Substitutions in a nanobody against a polyhydroxyalkanoic acid system protein

The target was a polyhydroxyalkanoic acid system protein from Myxococcota: MKTHKIPHDLDLDLAKLAARKAAEAYGERFAEYNYKANWVRDDRVELSFEVMGKRLDGAMTVKPRQLDLELDVPFMFRPFQSKAISLIEREALSWIEKARKGELS

The starting binder was a nanobody, numbered here sequentially along its chain: QLQLQESGPGLVKPSETLSLTCTVSGGSSSEAVYLSGWIRQPPGKGLEWIGHISQSGSTYYNPSLENRVTISVDTSKNQFSLKLSSVTAADTAVYYCARLEFSDIRDLFRFYRGQGTLVTVSS

Predicted complex (target, then binder):
């Protein structure tokens, strides 16, 4: 499992709020994939999905200047690994921008 | 809107080969990255992943089935298929074809599944 680092320039409390809002926003959208977000610390969320009968697990840790994404990609999904990471990074950057603009609602 | 439709015999004799085809219609963007595959649900049990094939033709099979499974693609007909050899009553299930797409647009992924077809293995 590799850690992917996504830089941010937000205040740490704002970055944590942005991560919470993002996890909430995806809960309804991905309910059919048995999406779960479990905050194990105020700075770390564990994520899971079920796709094609297989569980995918990951985690996001909010640090002062970066987000650390961990994704445990089963062998069966390995061809998608780099694309999935790219899409997740793009979503994270979008949420960082919302936070910068004060648009977390 | 992408749609998947299973076709094939609903009854297969023991020891023979189960053969199903999935027809994909509606299309995706040319830049979509996707897997095409098969899942099944035996009576009273949960979903079981059978396998899938990537756009490049690489196959990935459930280790419990891998010596009996072949998945292939016919891009000229927008179809992909499942062959499961040497079937027994344990292979009786509802079979679904499925597609997992990743896109550059703000959606992370989208999972498509056909309505399912019951295949019964019986003498």
């Amino acid at each position: 499992m590799k850690t992917h680092k996504i830089p941010h320039d937000l205040d740490l409390d704002l970055a944590k709020l942005a991560a919470r809002k993002a996890a909430e926003a995806y809960g309804e959208r991905f309910a059919e994939y048995n999406y779960k977000a479990n905050w194990v610390r105020d700075d770390r969320v564990e994520l899971s999905f079920e796709v094609m009968g297989k569980r995918l697990d990951g985690a996001m840790t909010v640090k002062p200047r970066q987000l650390d994404l961990e994704l445990d990609v089963p062998f069966m999904f390995r061809p998608f690994q780099s694309k999935a990471i790219s899409l997740i990074e793009r979503e994270a950057l979008s949420w960082i921008e919302k936070a910068r603009k004060g648009e977390l609602s | 809107q992408l749609q998947l439709q299973e076709s094939g015999p609903g009854l297969v004799k023991p020891s023979e080969t189960l053969s199903l085809t999935c027809t994909v219609s509606g299309g995706s963007s040319s830049e979509a990255v996707y897997l095409s595959g098969w899942i099944r649900q035996p009576p009273g049990k949960g979903l079981e992943w059978i396998g899938h094939i990537s756009q490049s033709g690489s196959t990935y099979y459930n280790p419990s089935l891998e010596n009996r499974v072949t998945i292939s693609v016919d891009t000229s007909k927008n179809q992909f298929s499942l062959k499961l050899s040497s079937v027994t009553a344990a292979d009786t299930a509802v079979y679904y074809c499925a597609r997992l797409e990743f896109s550059d647009i703000r959606d992370l992924f989208r999972f498509y599944r056909g309505q399912g077809t019951l295949v019964t293995v019986s003498s």

The site was mostly helical and rich in hydrophobic side chains. The nanobody's CDR1 placed V33 and L35 against target F80, while H52 and Y60 in CDR2 covered the target stretch from F75 to P79. In CDR3, L100 and F102 also met target F80, D104 formed a salt bridge with target K83, and L108, F109 and F111 lay across a patch that included target F30, Y33, V51 and M52. Framework residues I39 and W49 also rested on target M52.

All structures and effects here came from computational prediction, and none was measured. Each variant was built on the best design up to that point, called the working design.

Variant 1. S103L, in CDR3, was predicted to strengthen binding. Serine had only grazed target L87, whereas the leucine's backbone formed a hydrogen bond to target K83. The whole nanobody shifted: its E31 backbone also bonded to target K83, its L35 and S54 reached target P79, and its framework let go of target M52. Since the new bond at 103 used the main chain, leucine may have helped indirectly, through the shape of the loop. This became the working design.

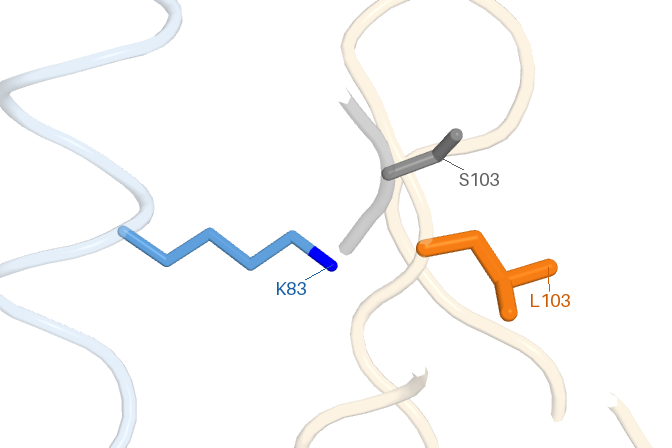
S103L is shown beside target K83, with the old side chain in gray, the new one in orange and the target in blue. Throughout, dashed lines are the polar contacts of just the one model drawn; the text follows the consensus of the predictions, so the two can differ.

Variant 2. With F109Y in CDR3, the nanobody was expected to be a weaker binder. Phenylalanine had nestled among target Y33, V51 and F80, with its backbone hydrogen-bonded to Y33. The variant could not be placed reliably on the target, so its contacts were unknown, but an added hydroxyl may have been a poor match for such nonpolar surroundings. F109 stayed.

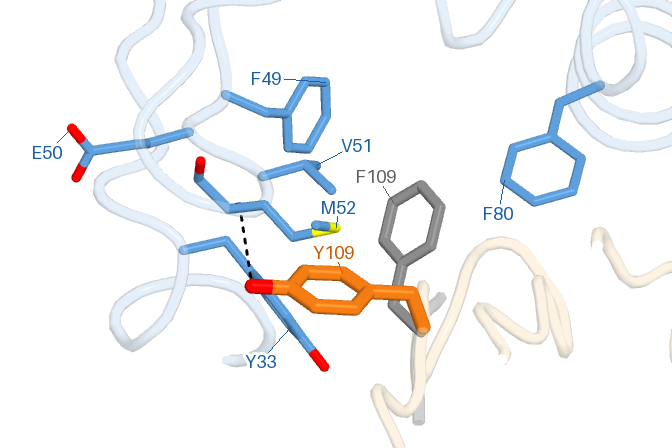
F109Y is shown among target Y33, F49, V51, M52 and F80.

Variant 3. V33M, in CDR1, was expected to reduce affinity. The compact, branched valine had rested against target F80 and K83. Methionine is longer and more flexible and perhaps did not fit that space, although there was no dependable model of the complex to confirm it. Valine was retained.

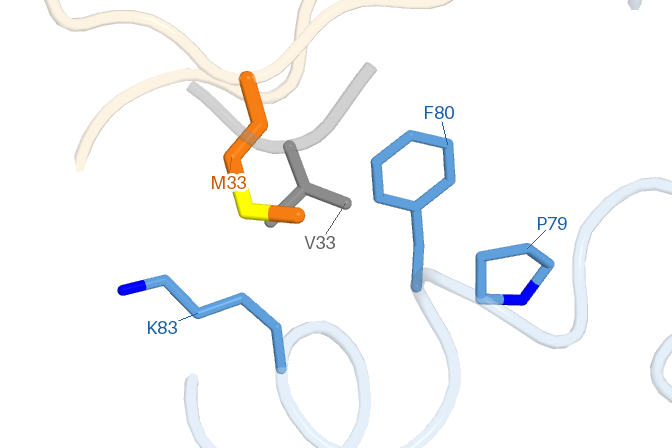
V33M appears with target P79, F80 and K83.

Variant 4. H52L/L108G, spanning CDR2 and CDR3, was predicted to be tolerated, with little change in binding. Leucine at 52 still touched target M76 but could not make histidine's hydrogen bond to its backbone. Glycine at 108 gave up packing against target F30, Y33 and F49, keeping only a trace of contact with Y33. Nearby, binder I105 moved from target F30 to L87 and I88, and binder D104 paired with target R90. These rearrangements may have offset the losses. Neither substitution was carried forward.

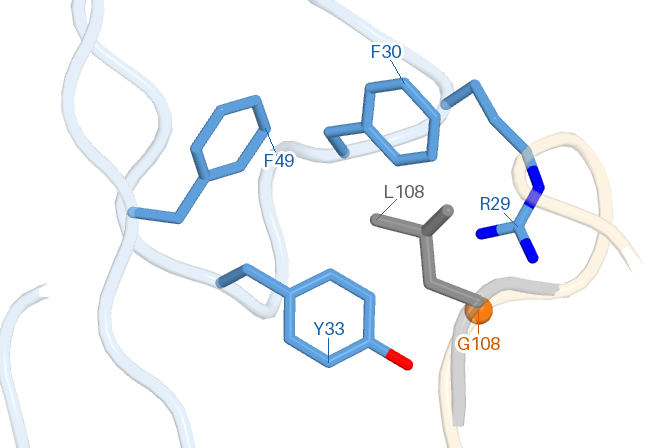
L108G is shown with target R29, F30, Y33 and F49.

Variant 5. The CDR2 substitution Y60G was predicted to weaken binding. Tyrosine had spread its ring over target F75, M76 and P79, and glycine had no side chain to cover that surface. Lost packing was the likely cause, though the variant had no well-defined position on the target. Y60 was kept.

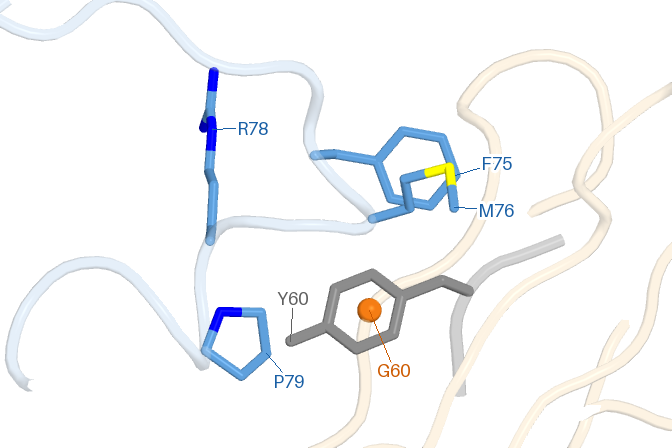
Y60G is seen against target F75, M76, R78 and P79.

Variant 6. A nanobody carrying R106F in CDR3 was predicted to bind more weakly. Arginine had been in marginal contact with target R29, another positive residue. No trustworthy arrangement emerged for the variant, so the contacts left the loss unexplained, but exchanging the charge for an aromatic ring evidently did not help. The working design stood.

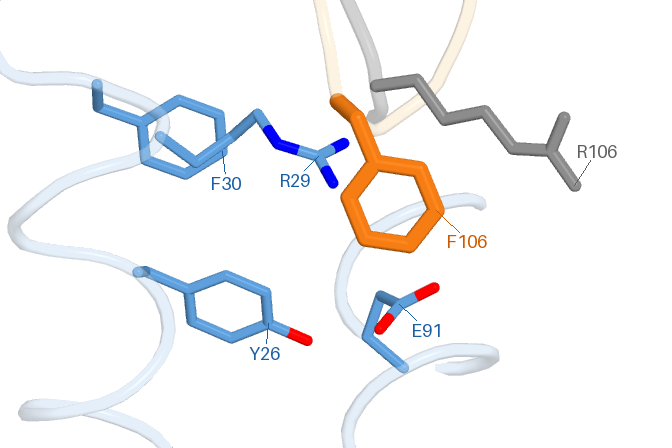
R106F is shown near target Y26, R29, F30 and E91.

Variant 7. Y60H/R106S was predicted to be damaging. Histidine offered a smaller, more polar ring where tyrosine had covered target F75, M76 and P79, and serine removed the positive charge near target R29. The modelled complex was too uncertain to read, and the loss could not be assigned to either substitution. Both were dropped.

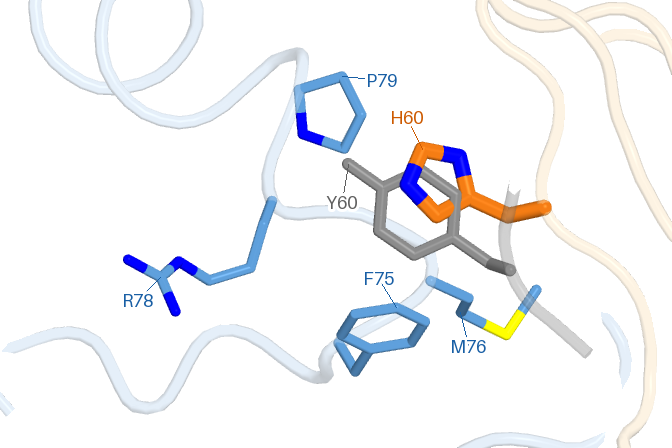
Y60H appears beside target F75, M76, R78 and P79.

Variant 8. R106E was expected to enhance affinity greatly. Where arginine had brushed target R29, glutamate formed a salt bridge with it. Binder D104 also gained a salt bridge to target R90, and binder I105 reached target Y26. Turning a like-charged pair into an attractive one was the natural explanation, and the earlier results with phenylalanine and serine suggested that merely removing the positive charge was not enough. R106E joined S103L in the working design.

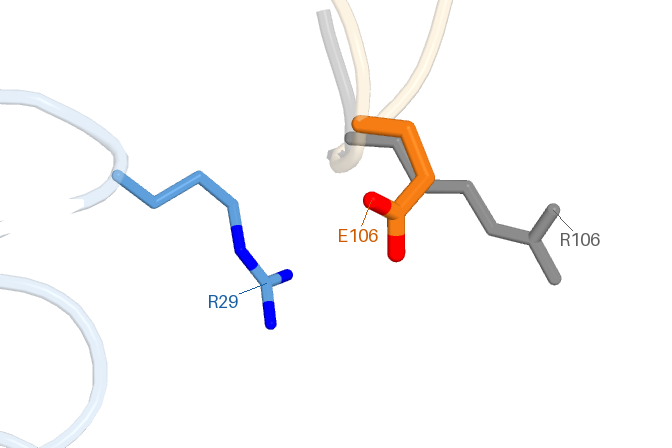
R106E is shown with target R29.

Variant 9. The CDR3 pair F102Q/D104W was predicted to weaken binding severely. F102 had lain against target F80, K83, A84 and L87, and D104 had paired with target R90. The variant put a polar amide on a largely hydrophobic surface and a bulky ring in place of a small acid. Either could have been responsible, and no reliable bound structure was obtained. Neither was kept.

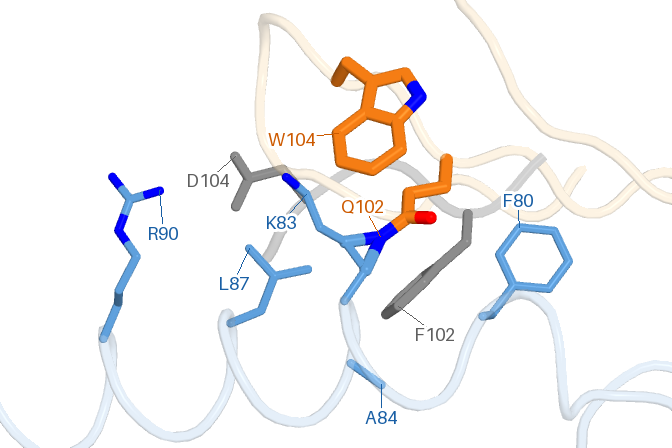
F102Q/D104W is shown with target F80, K83, A84, L87 and R90.

Variant 10. With L35V/F102M, in CDR1 and CDR3, the nanobody was predicted to bind more tightly. Valine kept leucine's contacts with target P79 and F80, and methionine kept phenylalanine's with target F80, K83, A84 and L87. The backbone hydrogen bond from position 102 disappeared, as did the D104 salt bridge and the I105 contact with target Y26, so the contacts did not explain the gain. The new side chains may simply have fitted better, though neither could be credited alone. Both entered the working design.

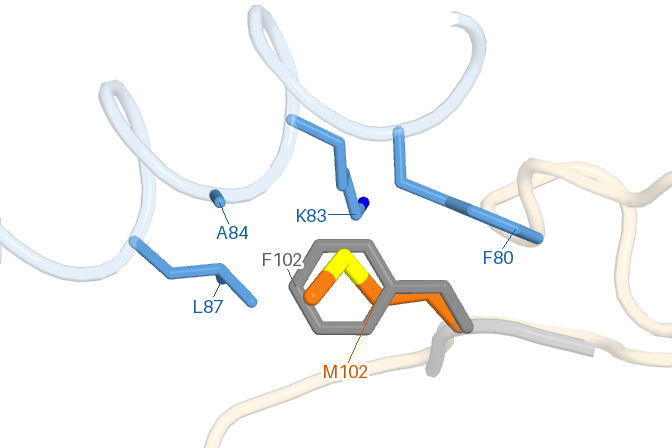
F102M is seen against target F80, K83, A84 and L87.

Variant 11. S54M, in CDR2, was expected to give a weaker binder. Serine and methionine both sat against target P79, and the longer side chain found no new partner. The contacts offered no clear reason for the loss, and serine stayed.

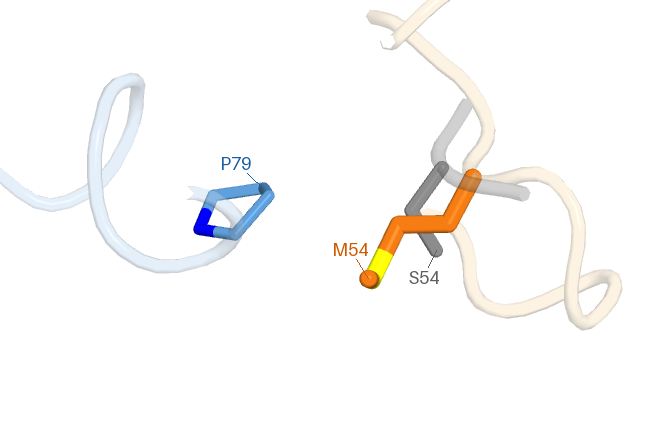
S54M appears next to target P79.

Variant 12. L103S, a return to the starting residue, was expected to reduce affinity. Serine preserved the backbone hydrogen bond to target K83, and binder D104 even regained its salt bridge with target R90. Leucine's advantage therefore seemed to go beyond that hydrogen bond, perhaps lying in the conformation of CDR3. L103 remained.

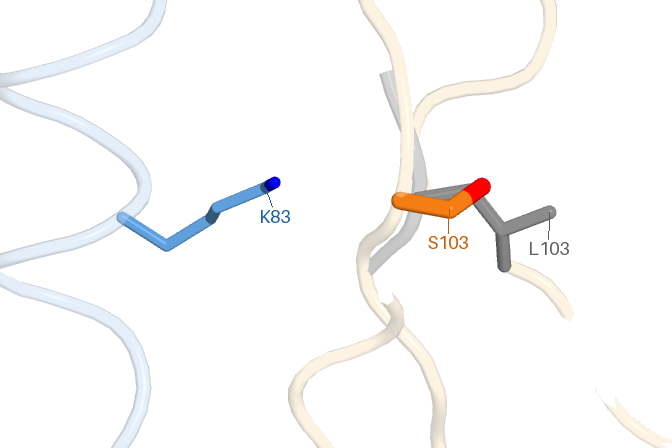
L103S is shown beside target K83.

Variant 13. D104I was predicted to be highly damaging. Aspartate had only skimmed target L87, while isoleucine leaned on target K83 and made a backbone hydrogen bond to target R90. However, binder E31 and L103 lost their backbone bonds to K83, and binder I105 left target F30. The new hydrophobic contact may have disturbed more valuable interactions around the lysine. The substitution was discarded.

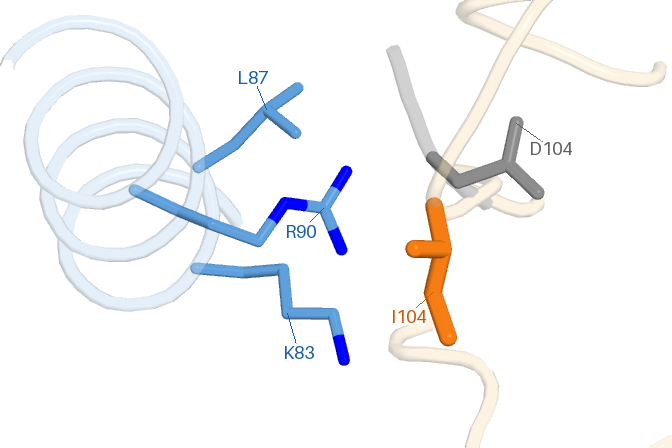
D104I is shown with target K83, L87 and R90.

Variant 14. The variant with I105V/L108H, both in CDR3, was predicted to bind far more weakly. Isoleucine had reached target F30 and E91, but the shorter valine held no consistent contact. Histidine only skirted target E32 and Y33, where leucine had pressed against Y33, and binder L103 lost its bond to target K83. Packing thus loosened at both positions, and their shares of the loss could not be separated. The working design was unchanged.

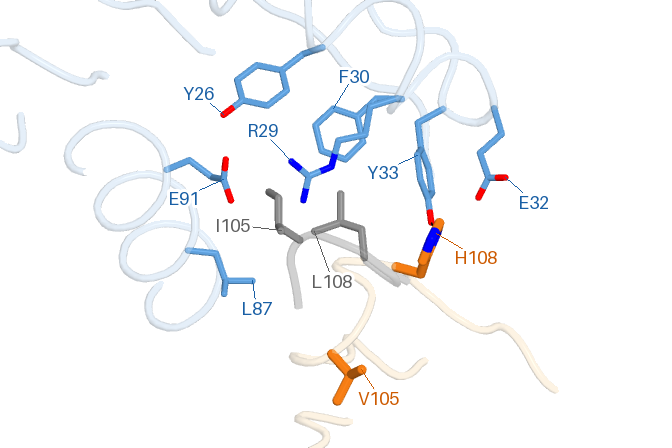
I105V/L108H is shown amid target residues including F30, E32, Y33 and E91.

Variant 15. Y61I, in CDR2, was expected to leave affinity about the same. Both residues made only glancing contact with target F75, consistent with a position at the rim of the interface, where the aromatic ring added little. The substitution was not adopted.

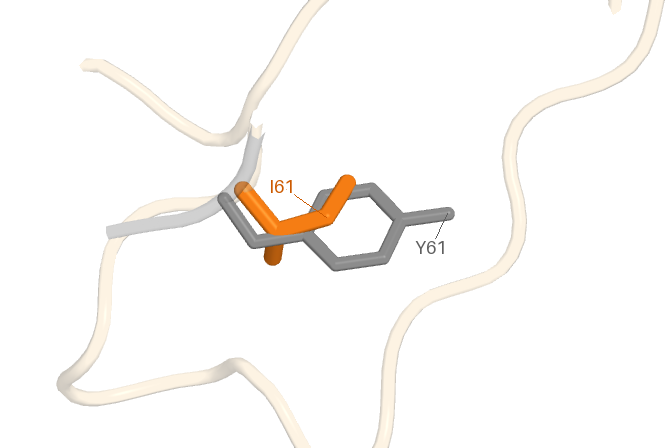
Y61I is shown with no target residue close enough to be drawn.

Variant 16. L108N was expected to reduce affinity sharply. Leucine's packing against target Y33 gave way to faint contacts with target R29, F30 and Y33. Binder D104 paired with target R90 and binder I105 reached target L87, but these gains did not compensate. A polar amide may have been costly beside the aromatic rings. Lost bulk seemed an incomplete explanation, since glycine had been tolerated here, albeit alongside H52L in an earlier design. Leucine stayed.

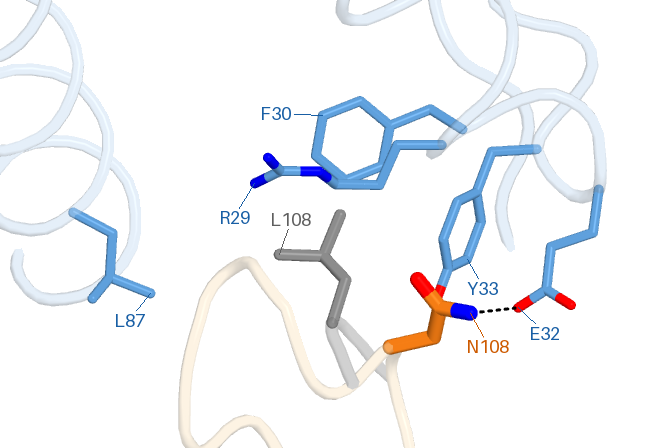
L108N appears with target R29, F30, E32, Y33 and L87.

Variant 17. D104S was predicted to be tolerated, with essentially no effect on binding. Serine, like aspartate, made only slight contact with target L87. Set beside the isoleucine result, this suggested that the position suited a small polar residue and did not need a negative charge. The working design kept D104.

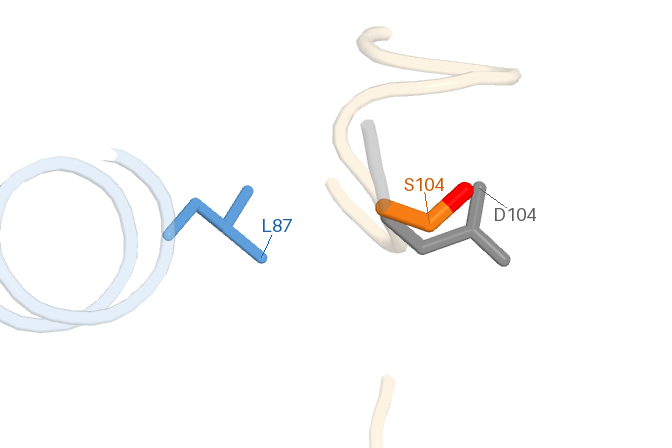
D104S is shown near target L87.

Variant 18. L108F was predicted to weaken binding. The ring settled against target F30 and L87 instead of Y33, leucine's partner. Hydrophobic character alone was apparently insufficient, and the larger, flatter side chain may have suited the space less well. It was not carried forward.

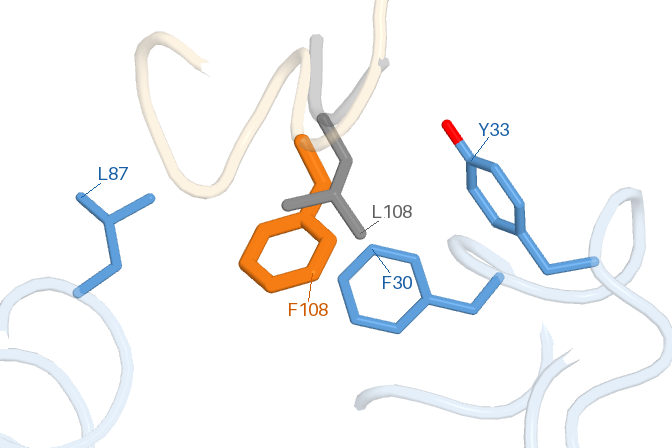
L108F is seen with target F30, Y33 and L87.

Variant 19. With Y61R/F109Y, the nanobody was expected to be a weaker binder. Position 61 remained at the fringe of target F75. Tyrosine at 109 still met target Y33 and V51, but lost phenylalanine's contact with target F80 and its backbone hydrogen bond to Y33. F109Y had been unfavorable alone in variant 2, making it the likelier cause, though the arginine could have contributed. Both were rejected.

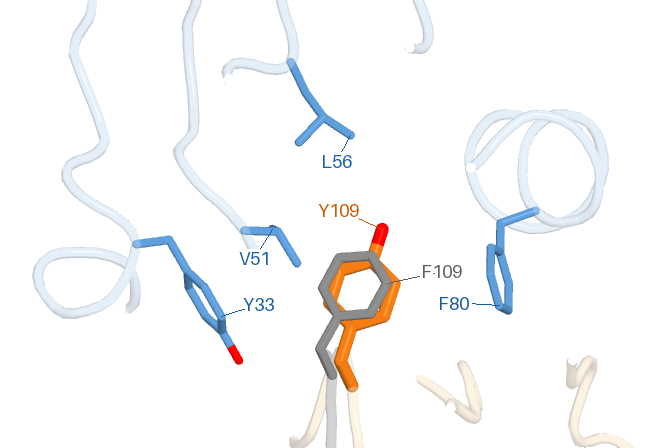
F109Y is shown with target Y33, V51, L56 and F80.

The best design overall carried L35V/F102M/S103L/R106E and was predicted to bind far more tightly than the starting nanobody, through a confidently modelled interface. Its sequence was: QLQLQESGPGLVKPSETLSLTCTVSGGSSSEAVYVSGWIRQPPGKGLEWIGHISQSGSTYYNPSLENRVTISVDTSKNQFSLKLSSVTAADTAVYYCARLEMLDIEDLFRFYRGQGTLVTVSS

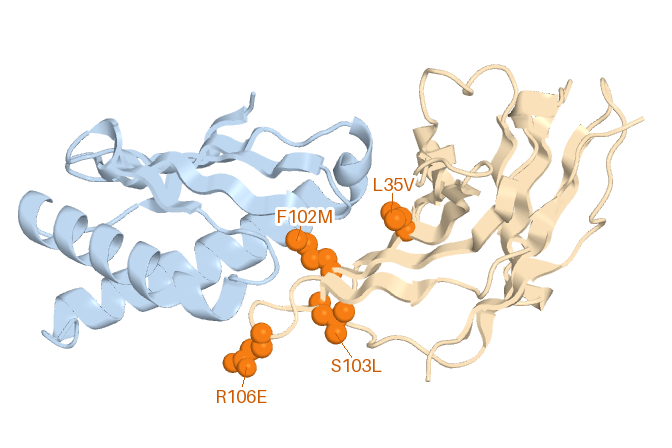
The final complex is shown with the target in pale blue, the binder in pale orange and the side chains of L35V/F102M/S103L/R106E as orange spheres.

Taken together, the predictions favored a hydrophobic cover over target F80, supplied by binder V33, V35, L100, M102 and F109. On one side, they favored tyrosine at binder position 60 against target F75, R78 and P79, with W49 and H52 on target M76 and a small serine at 54. On the other, the preferred design placed I105 on target F30, L108 and F109 on target Y33, and F111 on target M52. The clearest polar preference was for glutamate at 106, opposite target R29. Target K83 was held by the backbones of binder E31 and L103, with leucine preferred to serine at 103. Valine at 35 and methionine at 102 were favored as a pair.

The predictions argued against methionine at 33 or 54, removing the ring at 60, an aromatic residue at 106, asparagine or phenylalanine at 108, and an added hydroxyl at 109. Position 104 fared best when small and polar, while position 61 accepted isoleucine. Although the site was largely hydrophobic, extra hydrophobic bulk often lowered predicted affinity, and the largest predicted gain came from matching a charge beside the hydrophobic patch.